Biochemist: The target is the bacterial large ribosomal subunit protein bL21: MAYAVFKTGGKQYRVQAGDQIDVEKLVADVDSEISFDEVLLVNDGSTTKVGAPVVEGATVKAKVVDQFRGKKGIAFKFKRRKGYHKTKGYRRHLTKLEIVSVA

The starting design is a 90-residue minibinder: NEELFDRMEREFMRFVRERMGVGERRLDYYYDLLLDSMIALMAAIEANPDATERDLVRALRRKIPARHERLIRFMARTFLRILRELRAAQ

The two are predicted to dock like this:
């Protein structure tokens, strides 16, 4: 089965067609299609092409499935001034993608 | 092929969870490190199909911080072992 490693939002993802992944928020409407050109590695089922740093001509195509906020995380930020004992609660803004093709 | 990547991912994640005691919050960091490492290892083998463990360690040191020396050695050794097994099965 063909697969690729691509980079978006400062993170890397290993994907095959049909996968669903959650990436850092992208500005796009649900049901729209996005192409990713920063492809670092492609395997066509037998041969591997490794980017230096990107594989020229390689693309990962994906459909936006959802725009949502991820699981609540706690970012603990200490302020050294008196009276600040706050835990910063936040949820990451994420985009769910369905991988349409890798090549 | 994808079996090399699949086997490396399983061994890597077992090592970080069990031998390094990495908790769930830090697994994202190690997944990124796995992917960087696999790209470096694949590039090294492409450039030299007869790369030794030392060659692979050198390639990984350009991607993995020095504080993770045990992980670097684990990945180089495990990658080479799996690669040999897959080649022998042909």

How does it sit?

Structural biologist: On binder helix 1, Glu2 reaches target Met1, Tyr3 and Gln16, Phe5 lies against target Tyr3, Val5 and Arg14, and Asp6 and Glu9 pair with that arginine. Helix 2 runs from target Arg92, past Gln12 and Tyr13, to Leu40, Leu41 and Val50. The structures, and the effects of edits inferred from them, are computed rather than measured.

Biochemist: Take E9V/I39V. Binder Glu9 forms a salt bridge with target Arg14, and Ile39 touches target Leu40 and Leu41. Does the variant bind better?

Structural biologist: No, it is predicted to bind far worse, with no reliable placement on the target. Losing a charge and shortening a hydrophobic side chain could both hurt. The start remains the parent, the best design so far and the one that receives the next edits.

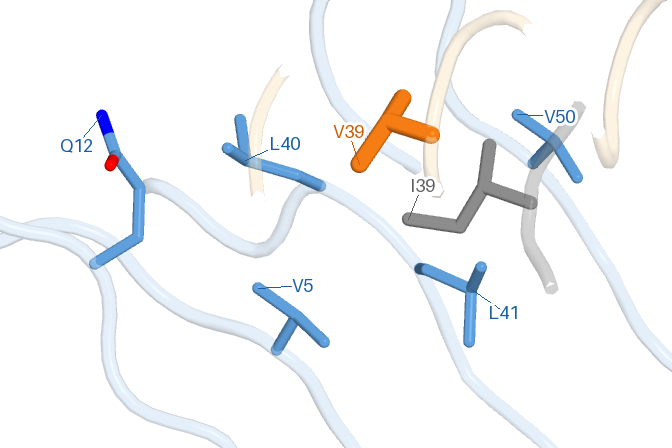
Binder edit I39V is shown with the old side chain gray, the new one orange, and target Val5, Gln12, Leu40, Leu41 and Val50 blue. These views use one predicted model apiece and draw its polar contacts as dashes; the description keeps to bonds found in a majority of the models.

Biochemist: Binder Asp36 hydrogen-bonds to target Gln12. Gain, loss or no change from D36T?

Structural biologist: A large predicted gain, making this the parent. Thr36 keeps the hydrogen bond. Binder Ile39 picks up target Val5, while Glu2 loses its bond to target Met1 and Met42 eases off target Leu41. A small, neutral side chain probably costs less to shield from water here than a carboxylate.

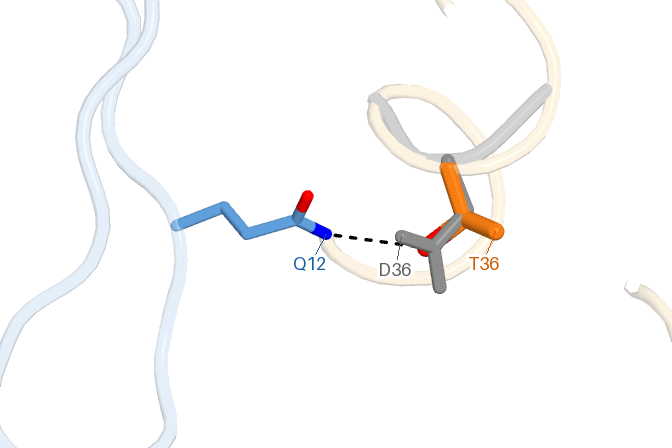
Binder edit D36T is shown beside target Gln12.

Biochemist: Binder Asp28 pairs with target Arg92, and Thr36 bonds to target Gln12. Would D28Y/T36R bind less well than the parent?

Structural biologist: Yes, far less well by prediction, and its position is uncertain. Tyrosine cannot keep the salt bridge, and arginine may crowd target Gln12. Either could be responsible.

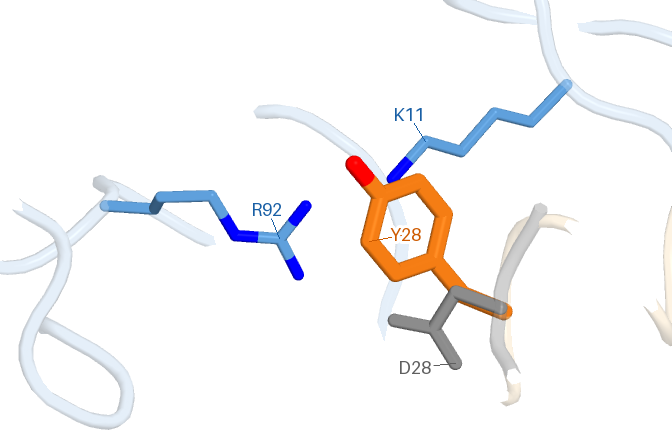
Binder edit D28Y is shown with target Lys11 and Arg92.

Biochemist: Binder Asp32 hydrogen-bonds to target Gln12, including its backbone, and Leu35 rests on target Gln12 and Tyr13. Does D32R/L35D make the binder stickier?

Structural biologist: No, it is modelled as far less sticky, and it sits differently. Arg32 lands against the like-charged target Arg14, while Asp35 bonds to target Tyr3 and touches Leu41. Reversing one charge and adding another at a packing position probably spoils the original fit.

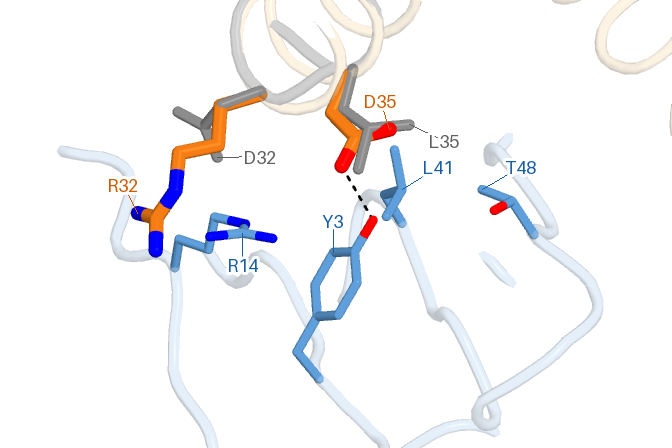
Binder edits L35D and D32R are shown near target Tyr3, Arg14, Leu41 and Thr48, with the old binder laid onto the new pose.

Biochemist: In the parent, Leu35 lies on target Gln12 and Tyr13, and Met42 only grazes target Tyr3, Leu41, Thr48 and Val50. Does L35Y/M42F improve binding?

Structural biologist: No, predicted binding goes down. Tyr35 extends its contacts to target Arg14, and Phe42 settles against target Leu41 and Thr48. These added contacts don't explain the loss.

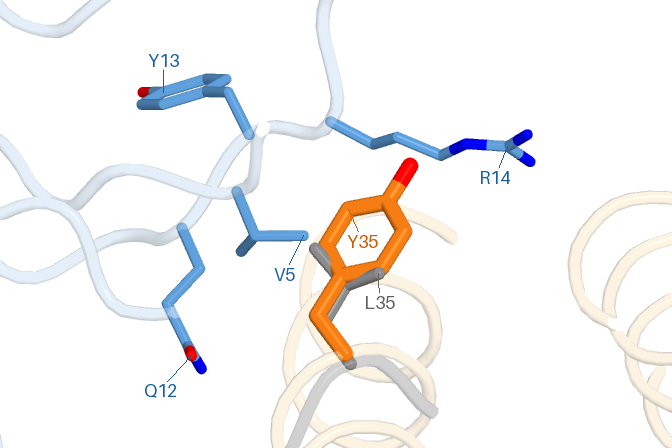
Binder edit L35Y is shown with target Val5, Gln12, Tyr13 and Arg14.

Biochemist: Binder Glu2 touches target Tyr3 and bonds to Gln16, while Phe5 covers target Tyr3, Val5 and Arg14. Gain, loss or no change from E2R/F5A?

Structural biologist: Essentially no predicted change, so the parent stays. Arg2 keeps both partners, and Ala5 still reaches target Tyr3 and Arg14. Binder Met42 and Ala43 gain contact with target Leu41 and Val50, respectively. This end of helix 1 seems tolerant, though the edits could offset each other.

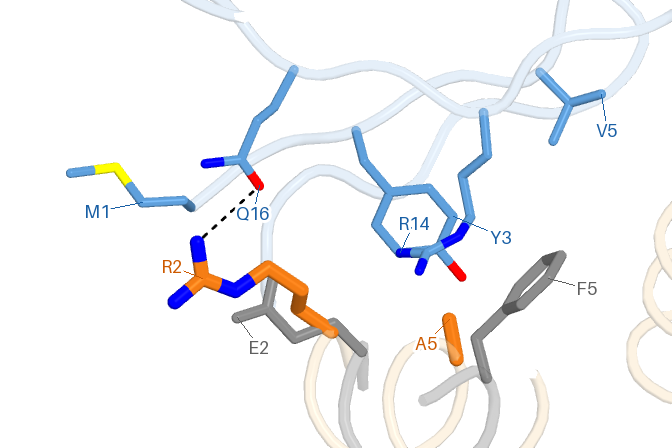
Binder edits E2R and F5A are shown with target Met1, Tyr3, Val5, Arg14 and Gln16.

Biochemist: Binder Met75, on helix 4, has no consistent contact with the target. Would M75S bind less well than the parent?

Structural biologist: No, it is expected to bind about as well. Ser75 also stays off the interface, which may be why. The parent is unchanged.

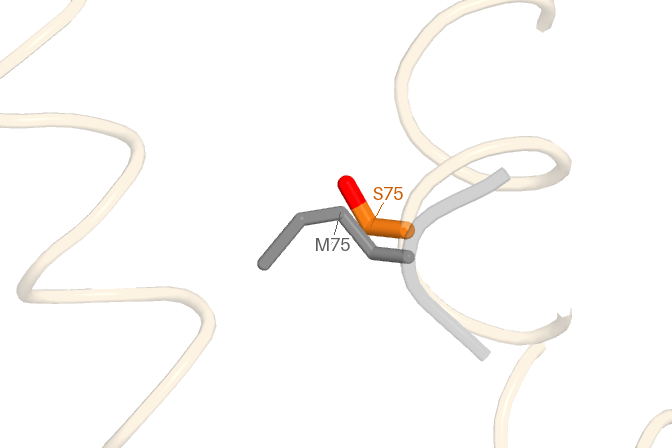
Binder edit M75S is shown, with no target residue close enough to draw.

Biochemist: Binder Asp6 forms a salt bridge with target Arg14, and Leu35 meets target Gln12 and Tyr13. Is D6N/L35Q stickier?

Structural biologist: No, far less sticky in the prediction, with no dependable bound arrangement. Neutralizing the acid may weaken the hold on target Arg14, and polar glutamine may lie against the strand less comfortably than leucine.

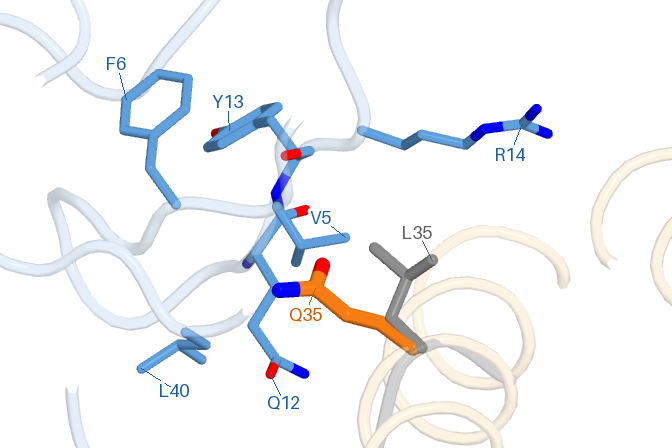
Binder edit L35Q is overlaid on the parent's pose near target Val5, Gln12, Tyr13 and Arg14.

Biochemist: N1W/L35P replaces that same leucine, along with binder Asn1, which brushes target Tyr3 and Asn43. Does it bind better?

Structural biologist: No, computed binding is far worse, and no clear placement emerges. Proline lacks the amide hydrogen a helix needs and may distort helix 2, although a cost from tryptophan cannot be excluded.

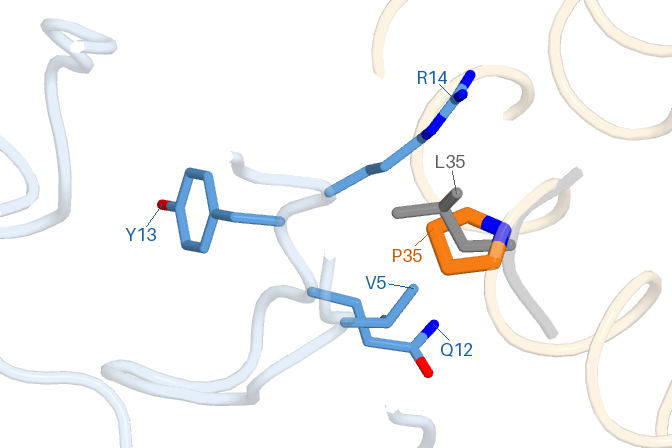
Binder edit L35P is overlaid on the parent's pose beside target Val5, Gln12, Tyr13 and Arg14.

Biochemist: Neither binder Ala51, in a loop, nor Met75 keeps contact with the target. Gain, loss or no change from A51P/M75S?

Structural biologist: A predicted gain, and both edits join the parent. The new residues stay off the interface, but binder Met42 now rests against target Leu41. Since M75S alone changes little, Pro51 seems responsible, by itself or with Ser75. It might stiffen the loop, though the contacts don't establish that.

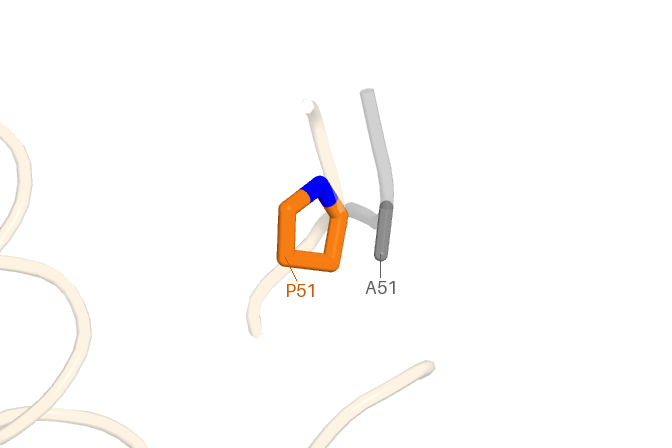
Binder edit A51P is shown, with no target residue near enough to draw.

Biochemist: Binder Phe5 touches target Tyr3, Val5 and Arg14, and Ile39 sits among target Val5, Leu40 and Leu41. Would F5Y/I39E bind less well than the parent?

Structural biologist: Yes, it is predicted to bind far less well and cannot be placed reliably. A charge in that hydrophobic patch is the likelier cause, but this pair cannot separate the edits.

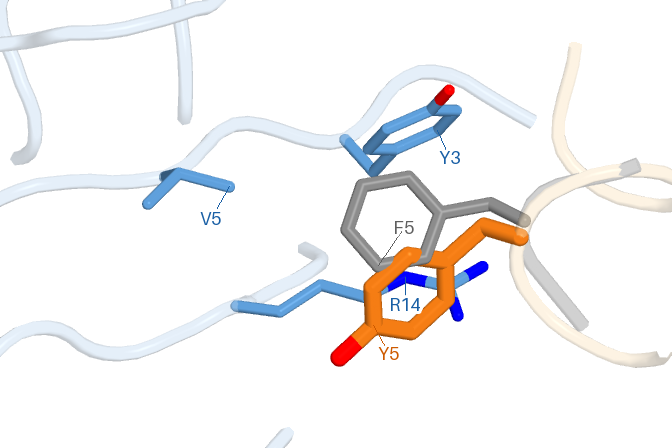
Binder edit F5Y is overlaid on the parent's pose with target Tyr3, Val5 and Arg14.

Biochemist: Binder Arg25 leans on target Ile74, and Asp32 hydrogen-bonds with target Gln12. Does R25K/D32S make the binder stickier?

Structural biologist: No, less sticky as modelled. Lys25 makes no lasting contact, and Ser32 keeps only the bond from its own backbone to target Gln12. Serine is probably too short to replace aspartate, though losing target Ile74 may also matter.

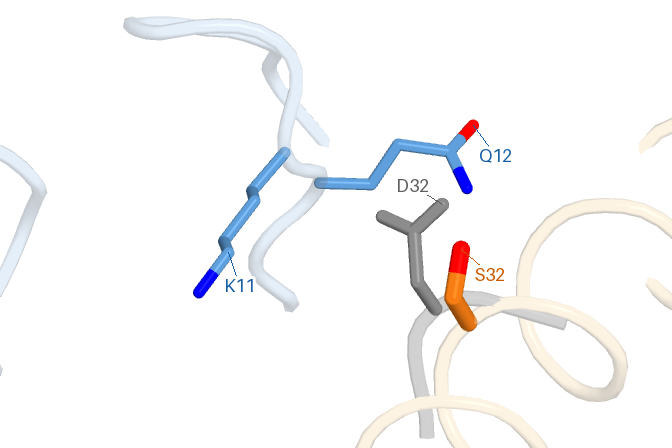
Binder edit D32S is shown with target Lys11 and Gln12.

Biochemist: F5Y/D32L changes the binder's ring on target Tyr3, Val5 and Arg14, and its acid at target Gln12. Does binding go up?

Structural biologist: No, predicted binding falls steeply, leaving the pose in doubt. Leucine's side chain cannot hydrogen-bond, which may explain it, but the tyrosine's share is unknown.

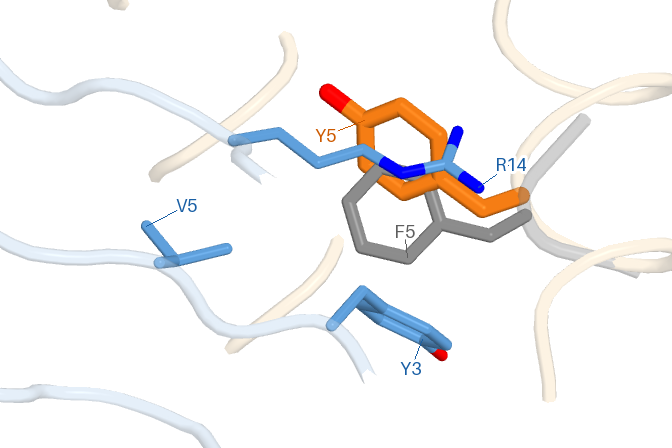
Binder edit F5Y is shown near target Tyr3, Val5 and Arg14, with this variant laid onto the parent's pose.

Biochemist: Binder Ile39 nestles against target Val5, Leu40 and Leu41. Gain, loss or no change from I39E alone?

Structural biologist: A large predicted loss, with no trustworthy placement. So this edit is damaging even without F5Y, probably because those nonpolar side chains offer a carboxylate nothing to replace the water it sheds.

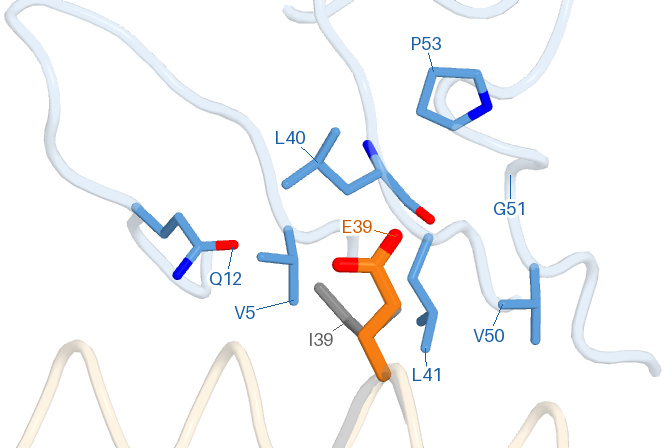
Binder edit I39E is overlaid on the parent's pose near target Val5, Leu40, Leu41 and Val50.

Biochemist: Binder Thr36 hydrogen-bonds to target Gln12. Would T36H bind less well than the parent?

Structural biologist: Yes, expected binding is far weaker, and the arrangement is unresolved. Histidine can hydrogen-bond too, so its bulk or shape may be the problem. Together with aspartate and arginine, it suggests this position prefers something small and uncharged.

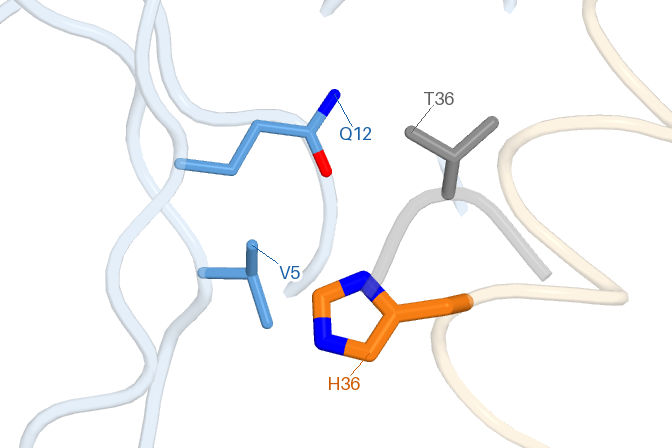
Binder edit T36H is shown with target Val5 and Gln12.

Biochemist: Binder Asn1 skims target Tyr3 and Asn43, and Asp32 bonds with target Gln12. Does N1S/D32E make the binder stickier?

Structural biologist: Yes, it is predicted to be stickier, and both edits are kept. Ser1 still makes only glancing contact. Glu32 preserves the hydrogen bonds and also lies against target Lys11 and Gln12. Its extra methylene plausibly supplies that packing, though neither edit is seen alone.

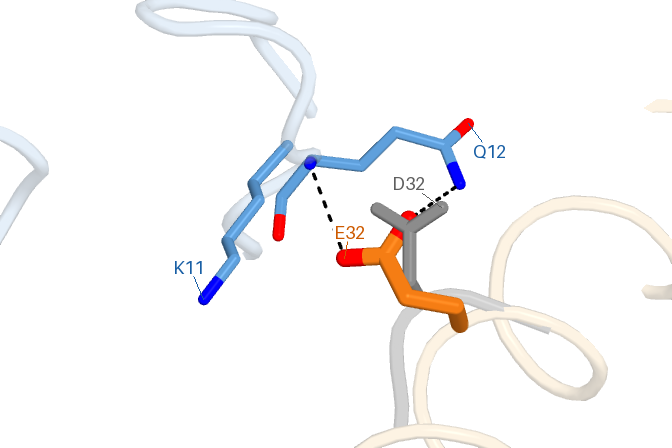
Binder edit D32E is shown with target Lys11 and Gln12.

Biochemist: Which design is best overall?

Structural biologist: N1S/D32E/D36T/A51P/M75S, which has a confidently modelled interface and is predicted to bind far better than the start: SEELFDRMEREFMRFVRERMGVGERRLDYYYELLLTSMIALMAAIEANPDPTERDLVRALRRKIPARHERLIRFSARTFLRILRELRAAQ

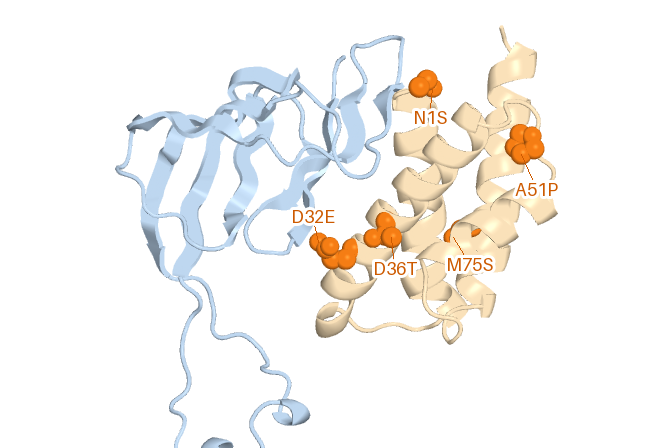
The final complex shows the target in pale blue and the binder in pale orange, with side chains that differ from the start as orange spheres.

Biochemist: What does this target want from a binder?

Structural biologist: The predictions favor a helix that hydrogen-bonds to target Gln12 and covers the hydrophobic patch of Val5, Leu40 and Leu41. On the binder, the clearest evidence supports small, neutral Thr36 and nonpolar Ile39. Paired edits suggest an acid at position 32, preferably glutamate, leucine at 35, and proline in the loop at 51. They also support keeping Asp6 and Glu9 opposite target Arg14, and Asp28 opposite target Arg92. Binder positions 2 and 75 look more forgiving.

The predictions disfavor an acid at binder position 39, and bulk or charge at 36. Less certainly, they argue against giving up the acid at 32 or putting a polar, aromatic or helix-breaking residue at 35.